Interviewer: The target is a nuclear transport factor 2 family protein from Streptomyces: MSVAATIRQISALGEEMPSPDLRRASFEEFLDGMHHADVTKISRRLAENVVLNSPILEEAISGREKATALLEKLSSLADDFTVHQILVGETQLAASFGLRVGETALDGIDYARFDADNNIVELSVYWRPLPRIVEMQQHFASALGAPALELVIKE

The starting design is a 68-residue minibinder: MEELLKLIRDLSEIGKENGVSPDALEVFEEYYEEAKRSGDPELAIKYMKKIFRYLQPEVRREFVKRYS

Structure prediction before any mutation:
Amino acid sequence: MSVAATIRQISALGEEMPSPDLRRASFEEFLDGMHHADVTKISRRLAENVVLNSPILEEAISGREKATALLEKLSSLADDFTVHQILVGETQLAASFGLRVGETALDGIDYARFDADNNIVELSVYWRPLPRIVEMQQHFASALGAPALELVIKE
Amino acid sequence: MEELLKLIRDLSEIGKENGVSPDALEVFEEYYEEAKRSGDPELAIKYMKKIFRYLQPEVRREFVKRYS
């Protein structure tokens, strides 16, 4: 096969399964972007049609531009975003992490699904515990265009 | 086969020049070594496709243009 024919063959995109080893490298680049507030690393590993399921907004955020903007604000406000462990599923990856803004620190899981280009096509973010989630929501309320929430203990 | 292995190297170098992470570059090197060890042209082409799809769209277009 000629070089030209080879180039045509490799550039002809068909439906192929994502590479597990490149999938992990892609996820690690995204997480490194979150750790360093590097918008380029965050954005380039998100699919154009990515869906972001936030831990504090009920509605999903659709599209790379909106997801990147929200994730950039989170990473920029964070004093620390540290991945503890990457968990490898059959086709999904998850990362456990710590997140701190000022005195508010919480633990979370990022759960990711990938497209055939090894880009994140769905990212679901889970946090605990509830009091720290409410505090964290307060840190981001204006950036989210949402009113700050308050946790009230009923007696 | 030698030409296919050179193309894998060329793809990896273009990726490196365009900010592909060290973790991904390590996977590309493993693909090169496995293709070389196997001597199998179909495996080399398979790995080239995997590398190519990992590249950003603008990088893919530049590579195709260079080799057209």
């Amino acid at each position: 096969m000629s070089v030209a024919a080879t180039i045509r063959q490799i550039s002809a995109l068909g439906e192929e399964m994502p590479s597990p080893d490149l999938r992990r490298a892609s996820f690690e680049e995204f997480l490194d972007g979150m750790h360093h507030a590097d918008v380029t690393k965050i954005s380039r590993r998100l699919a154009e049609n990515v869906v972001l399921n936030s831990p504090i907004l009920e509605e999903a955020i659709s599209g790379r531009e909106k997801a990147t903007a929200l994730l950039e604000k989170l990473s920029s406000l964070a004093d620390d975003f540290t991945v503890h462990q990457i968990l490898v599923g059959e086709t999904q990856l998850a990362a456990s992490f710590g997140l701190r803004v000022g005195e508010t620190a919480l633990d979370g899981i990022d759960y990711a699904r990938f497209d055939a280009d090894n880009n994140i096509v769905e990212l679901s973010v889970y946090w605990r515990p509830l009091p720290r989630i409410v505090e964290m929501q307060q840190h981001f309320a204006s950036a989210l265009g949402a009113p700050a929430l308050e946790l009230v203990i009923k007696e | 086969m030698e030409e296919l292995l050179k193309l894998i190297r060329d793809l990896s170098e273009i990726g490196k020049e365009n900010g592909v992470s060290p973790d991904a570059l390590e996977v590309f090197e493993e693909y090169y070594e496995e293709a070389k060890r196997s001597g199998d042209p179909e495996l080399a082409i398979k790995y080239m496709k995997k590398i190519f799809r990992y590249l950003q769209p603008e990088v893919r277009r530049e590579f195709v243009k260079r080799y057209s």

All structures and binding outcomes here are computed rather than measured.

The first design pairs S21Y with F52S. Binder S21, in a loop, grazes target A25 and E29, while F52 on helix 3 rests against target I10 and S11. If we make both edits, do we lose affinity?

Designer: Yes, predicted affinity falls sharply, and no reliable bound arrangement emerges. Serine probably leaves the target's nonpolar I10 uncovered, and tyrosine may crowd the loop, but their effects can't be separated. The starting design remains the parent sequence.

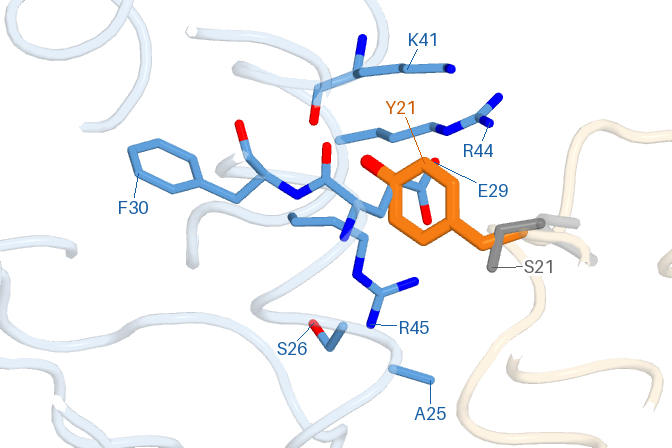
S21Y overlaid on the parent's pose near target A25, E29 and R44, with the old side chain gray, the new one orange and target residues blue. Each close-up shows one of several predicted models, with close polar atoms joined by dashes; only those that persist from model to model count as bonds in the text.

Interviewer: Binder V27 on helix 2 touches target D21 and L22. R53 on helix 3 hydrogen-bonds to the target's G14 backbone, touches A116 and forms a salt bridge with D117. Does V27M with R53Q improve recognition?

Designer: No, predicted recognition is much worse, and the binder has no convincing placement. Glutamine lacks arginine's charge and reach, while methionine may be too long for valine's spot. Either could be responsible.

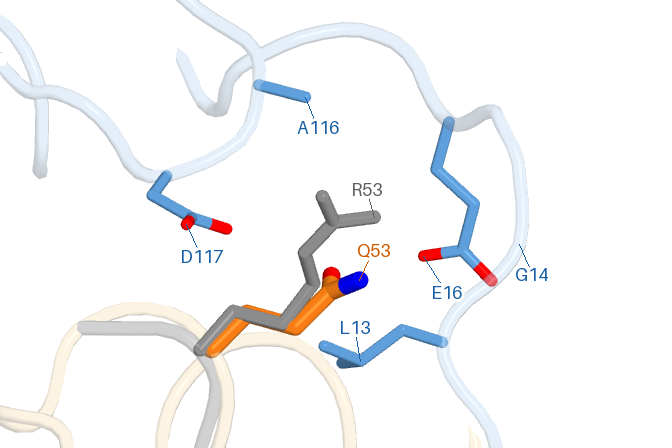
R53Q overlaid on the parent's pose, beside target G14, A116 and D117.

Interviewer: Binder Y31, on helix 2, hydrogen-bonds to target S19 and lies against L22. In your opinion, does Y31Q push affinity up or down?

Designer: Far down, in the prediction, with no dependable complex. Glutamine can still form hydrogen bonds, so I suspect the missing ring matters: it covers the target's leucine and holds the hydroxyl in position.

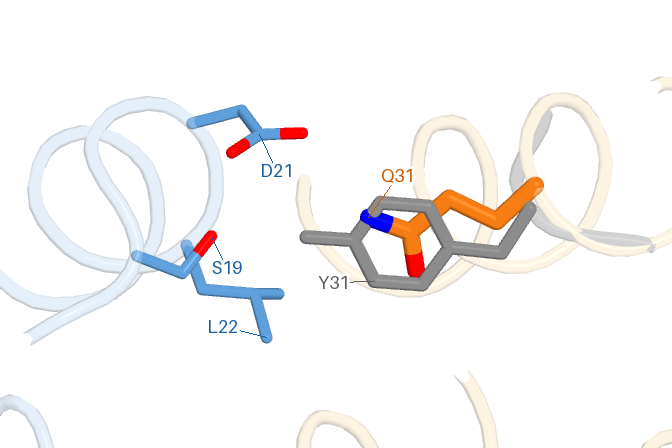
Y31Q overlaid on the parent's pose, with target S19, D21 and L22.

Interviewer: Return to binder R53, with its links to target G14, A116 and D117. Say what R53N alone does to the interaction.

Designer: It loosens the predicted interaction, and the binder's position becomes uncertain. Asparagine is short and neutral, so it cannot form the salt bridge and probably struggles to reach the target's backbone.

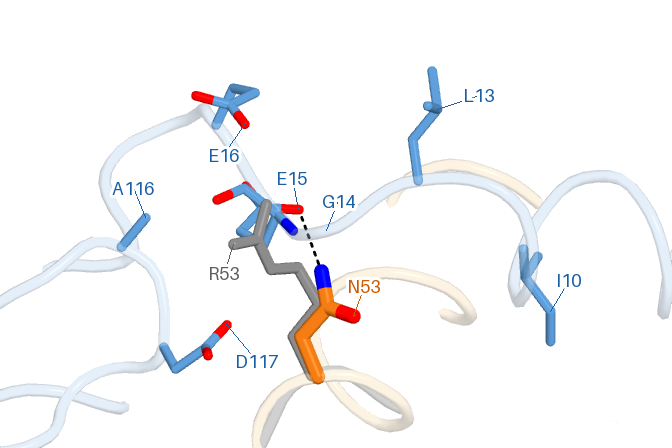
R53N among target L13, G14, E16 and D117.

Interviewer: Binder R60, on helix 4, also forms a salt bridge with target D117. Identify the impact of R60L on binding strength.

Designer: Computed binding strength drops steeply, leaving no trustworthy pose. Leucine offers an aspartate neither a countercharge nor a hydrogen bond, which may explain the loss.

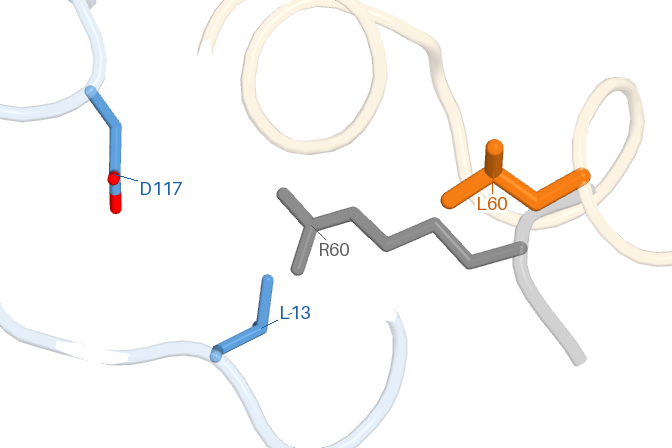
R60L with target L13 and D117.

Interviewer: Binder Y67, at the end of helix 4, leans on target I7. If we make Y67P, do we lose affinity?

Designer: No, predicted affinity is roughly kept. Proline makes no lasting target contact, and the pose shifts. Binder V27 picks up target P20, while binder L7 and M48 leave target T6 and Y31 loses its bond to target S19. Proline disrupts helices, but perhaps costs little so near the terminus. The parent sequence stays.

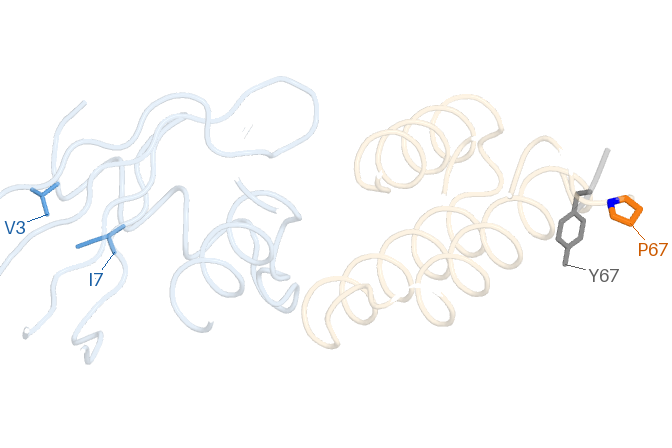
Y67P with target V3 and I7.

Interviewer: Does R60M, again replacing the helix 4 partner of target D117, confer improved recognition?

Designer: No, modelled recognition worsens greatly, and the binder cannot be placed reliably. Methionine is long and flexible but uncharged, which suggests that length alone is insufficient here.

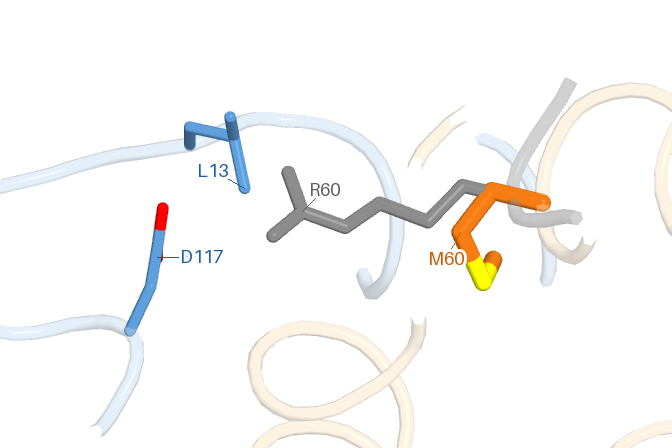
R60M overlaid on the parent's pose, near target L13 and D117.

Interviewer: Binder K50, on helix 3, only brushes target S19 and L22, and R60 pairs with target D117. Do K50I and R60K together push affinity up or down?

Designer: Neither direction, the prediction suggests. I50 just skims target M17, S19 and L22, and K60 holds no steady contact. The salt bridge is therefore dispensable in this design. Nearby positive charge may suffice, unless K50I is offsetting a loss. Neither edit is kept.

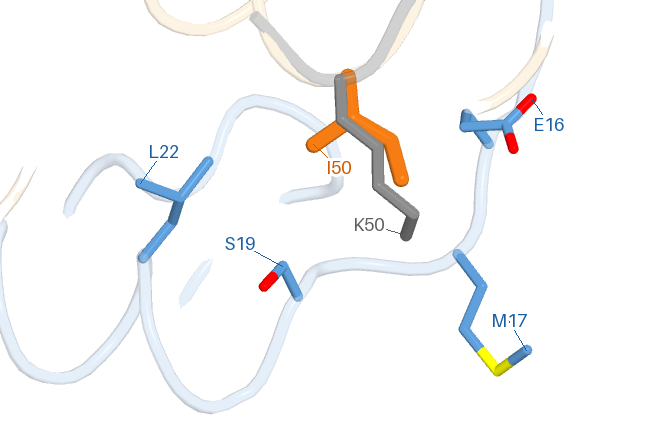
K50I beside target M17, S19 and L22.

Interviewer: Say what Y31V does to the interaction, given that the binder's tyrosine meets target S19 and L22.

Designer: It loosens the modelled interaction severely, and no clear binding mode remains. Valine is nonpolar but short and has no hydroxyl, so it probably replaces neither of tyrosine's contacts.

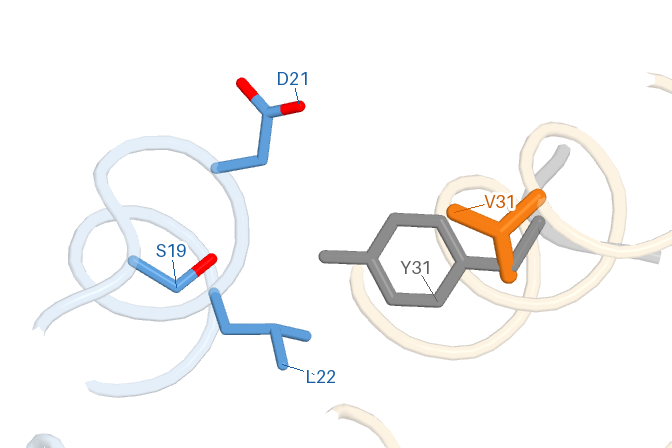
Y31V with target S19, D21 and L22.

Interviewer: Binder E30, on helix 2, sits close to target D21, and both are negative. Identify the impact of E30R on binding strength.

Designer: Predicted binding strength increases. R30 forms a salt bridge with target D21, so reversing the charge likely turns a repulsion into an attraction. E30R enters the parent sequence.

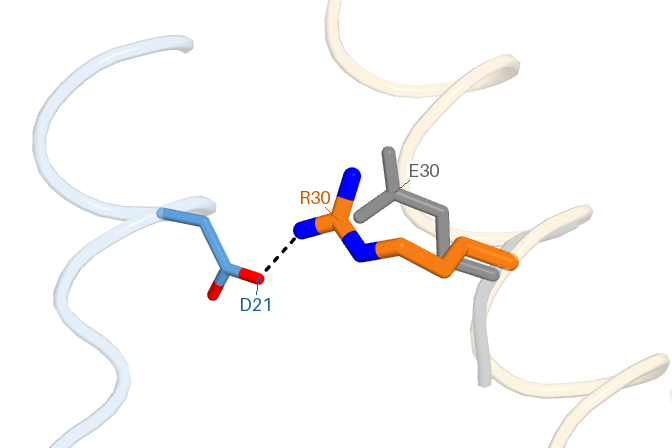
E30R with target D21.

Interviewer: In this parent, binder Y31 touches target D21 and L22 and hydrogen-bonds to S19 and D21. If we make Y31K, do we lose affinity?

Designer: Yes, computed affinity falls a long way, with no credible pose. Lysine might seem a match for the target's aspartate, but in this sequence its charge apparently cannot make up for the ring and hydroxyl.

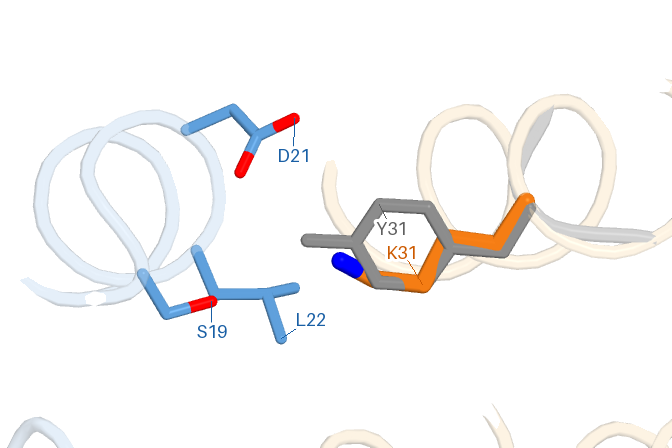
Y31K overlaid on the parent's pose, by target S19, D21 and L22.

Interviewer: Binder F28 on helix 2 contacts target L22, and I45 on helix 3 contacts target Q9. Does F28I with I45L improve recognition?

Designer: No, predicted recognition is far poorer, and the docking is unresolved. Both edits keep nonpolar character but change shape, which could disturb the interface or the packing between the binder's helices. Neither can be singled out.

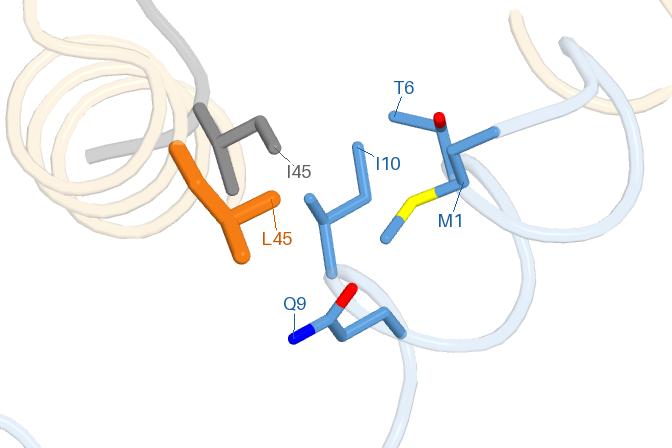
I45L with target M1, T6, Q9 and I10.

Interviewer: Binder L7, on helix 1, sits against target V3 and T6, while K46 on helix 3 has no persistent target contact. Which way do L7Y and K46Y move affinity?

Designer: Down, by a large predicted margin. Yet Y7 hydrogen-bonds to the backbone of target M1 and V3 and touches S2, V3 and T6. Y46 still has no steady partner. Binder K50 gains contact with target S19, and K49 loses target Q9. These contacts don't explain so large a drop.

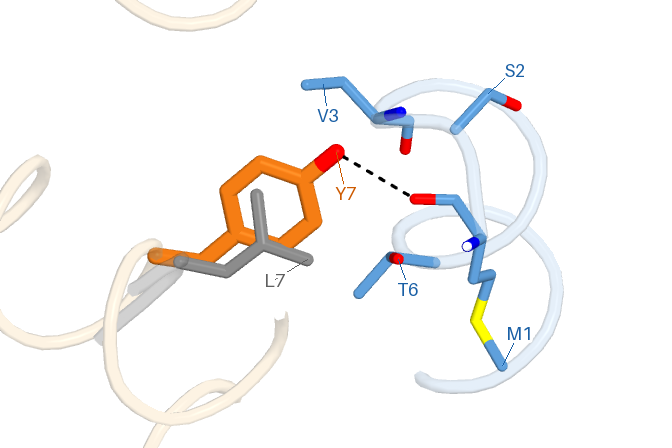
L7Y with target M1, S2, V3 and T6.

Interviewer: Binder R53 now lies against target E16 and pairs with D117. Say what R53D does to the interaction.

Designer: It greatly weakens the computed interaction, and no pose is dependable. Aspartate removes the salt bridge and puts negative charge near two acidic target residues, so repulsion is a likely cause.

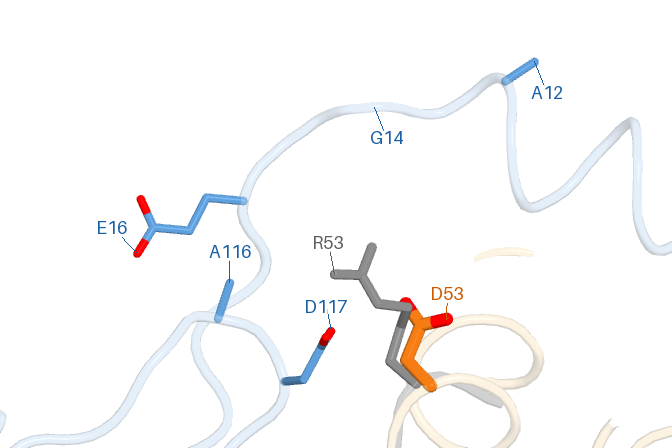
R53D near target G14, E16 and D117.

Interviewer: Identify the impact of R53P, replacing that same partner of target E16 and D117.

Designer: Expected binding strength decreases heavily, again without a well-defined complex. Proline has no charge to offer, and it may also distort helix 3 because it lacks a backbone amide hydrogen.

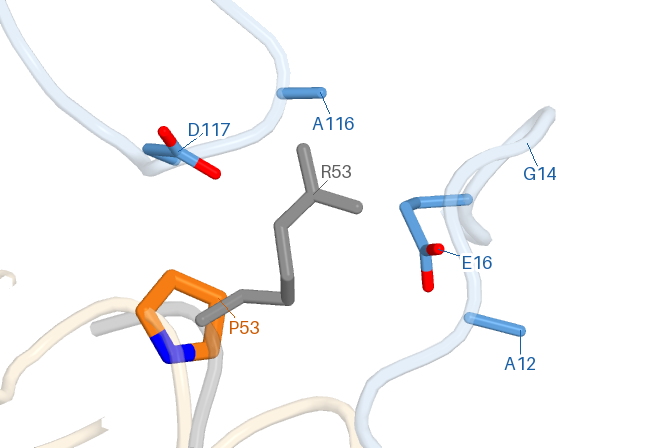
R53P overlaid on the parent's pose, with target E16, A116 and D117.

Interviewer: Binder K50 makes only glancing contact with target M17, S19 and L22. If we make K50E, do we lose affinity?

Designer: No, we are predicted to gain it. E50 settles against target S19 and hydrogen-bonds to both its side chain and its backbone, although binder Y31 loses its bond to target D21. A carboxylate can accept hydrogen bonds where lysine only donates, which probably suits this serine. K50E joins E30R in the parent sequence.

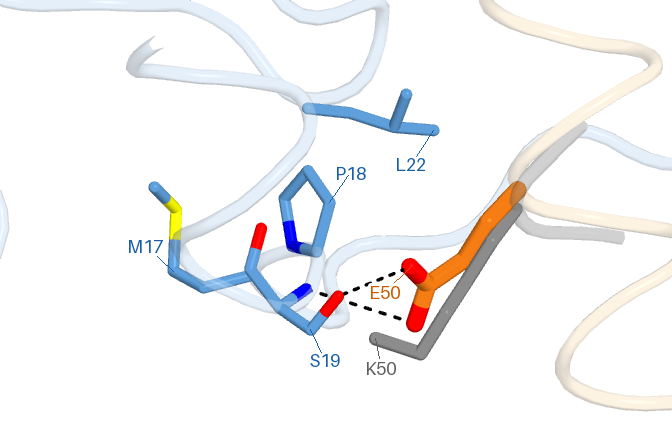
K50E with target M17, P18, S19 and L22.

Interviewer: Binder S21 scarcely reaches target E29, and D23 on helix 2 sits near the like-charged target E28. Do S21G and D23S confer improved recognition?

Designer: Yes, predicted recognition improves. The G21 backbone hydrogen-bonds to target E29, while S23 touches target A25 and bonds to E28. Binder R53 also gains contact with target L13, and Y54 a hydrogen bond to target E29. Serine plausibly relieves repulsion and glycine may let the loop adjust, but the credit can't be divided. Both edits are carried forward.

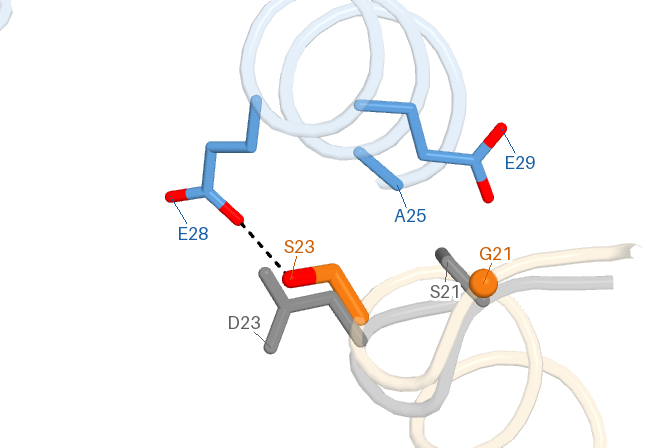
D23S and S21G with target A25, E28 and E29.

Interviewer: Binder S23 now meets target A25 and E28, and Y31 still engages target S19 and L22. Do S23H and Y31K push affinity up or down?

Designer: Neither, it seems from the prediction. H23 touches target A25 and E28 and hydrogen-bonds to E28 and D32. K31 keeps contact with target L22 but has no bond to S19, and binder R30 loses its salt bridge to target D21. So tyrosine is not always required at 31. Histidine may compensate, or the edits adopted since the earlier Y31K may cushion the loss. The parent sequence is unchanged.

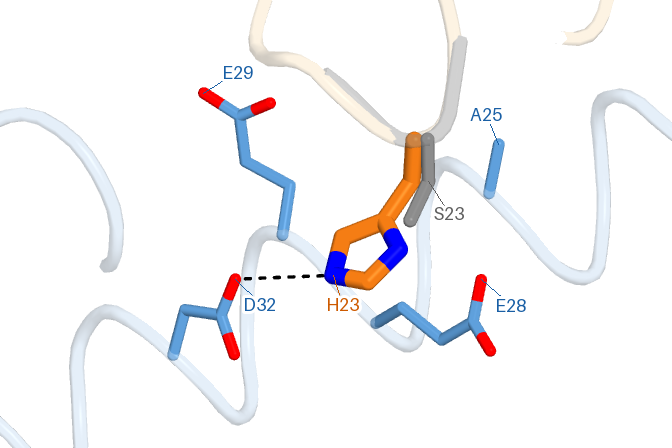
S23H with target A25, E28, E29 and D32.

Interviewer: Binder Q56, in the loop after helix 3, rests on target R44 and hydrogen-bonds to its backbone. Say what Q56W does to the interaction.

Designer: Nothing notable; the modelled interaction holds. W56 keeps both contacts and also touches target R45. Binder R53 and E58 gain salt bridges to target E16 and R44 respectively, and Y67 reaches target V3. However, binder G19 and Y54 lose backbone hydrogen bonds to target R44 and R45. The gains and losses may cancel, and the edit is not kept.

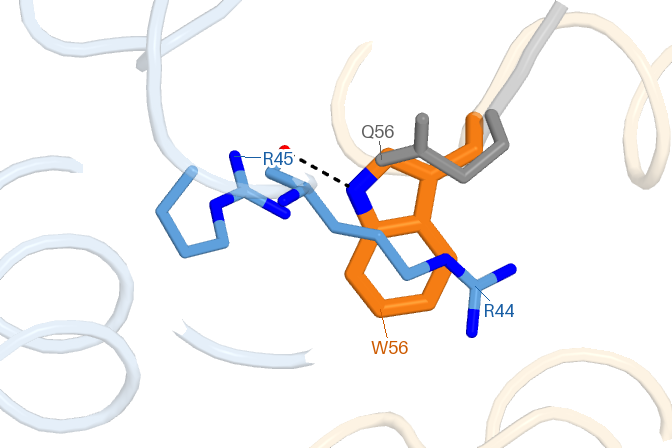
Q56W with target R44 and R45.

Interviewer: Which design is best overall?

Designer: The one carrying S21G, D23S, E30R and K50E. It is predicted to bind far better than the start, with a confidently modelled interface.

Its sequence is: MEELLKLIRDLSEIGKENGVGPSALEVFERYYEEAKRSGDPELAIKYMKEIFRYLQPEVRREFVKRYS

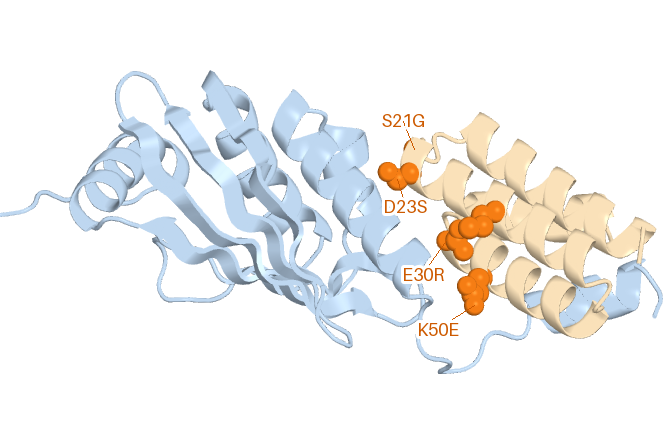
The whole final complex, with the target pale blue, the binder pale orange and side chains that differ from the start as orange spheres.

Interviewer: What does this target want from a binder?

Designer: The predictions favor nonpolar cover for two patches. Binder L7, M48, F52, F63 and V64 cover the target helix bearing T6, I7 and I10, while binder V27, F28, Y31 and Y54 surround target L22. Tyrosine is the safest choice at 31, where every replacement made alone fares much worse. The case for keeping L7, V27, F28, I45 and F52 rests on paired edits, and that for M48, Y54, F63 and V64 on contacts alone.

Around those patches, the predictions favor side chains that complement the target's acidic residues: arginine at binder 53 and a positive residue at 60 near target D117, and arginine at binder 30 opposite target D21. They also favor a neutral hydrogen-bonding residue at binder 23 together with glycine at 21, facing target E28 and E29. Positive charge is not preferred everywhere, since glutamate at binder 50 suits target S19 better than lysine does.

They argue against acidic side chains facing the target's carboxylates, uncharged replacements at binder 53 or 60, and assuming that extra contacts mean tighter binding. Binder positions 56 and 67 tolerate the edits tried, with no predicted gain.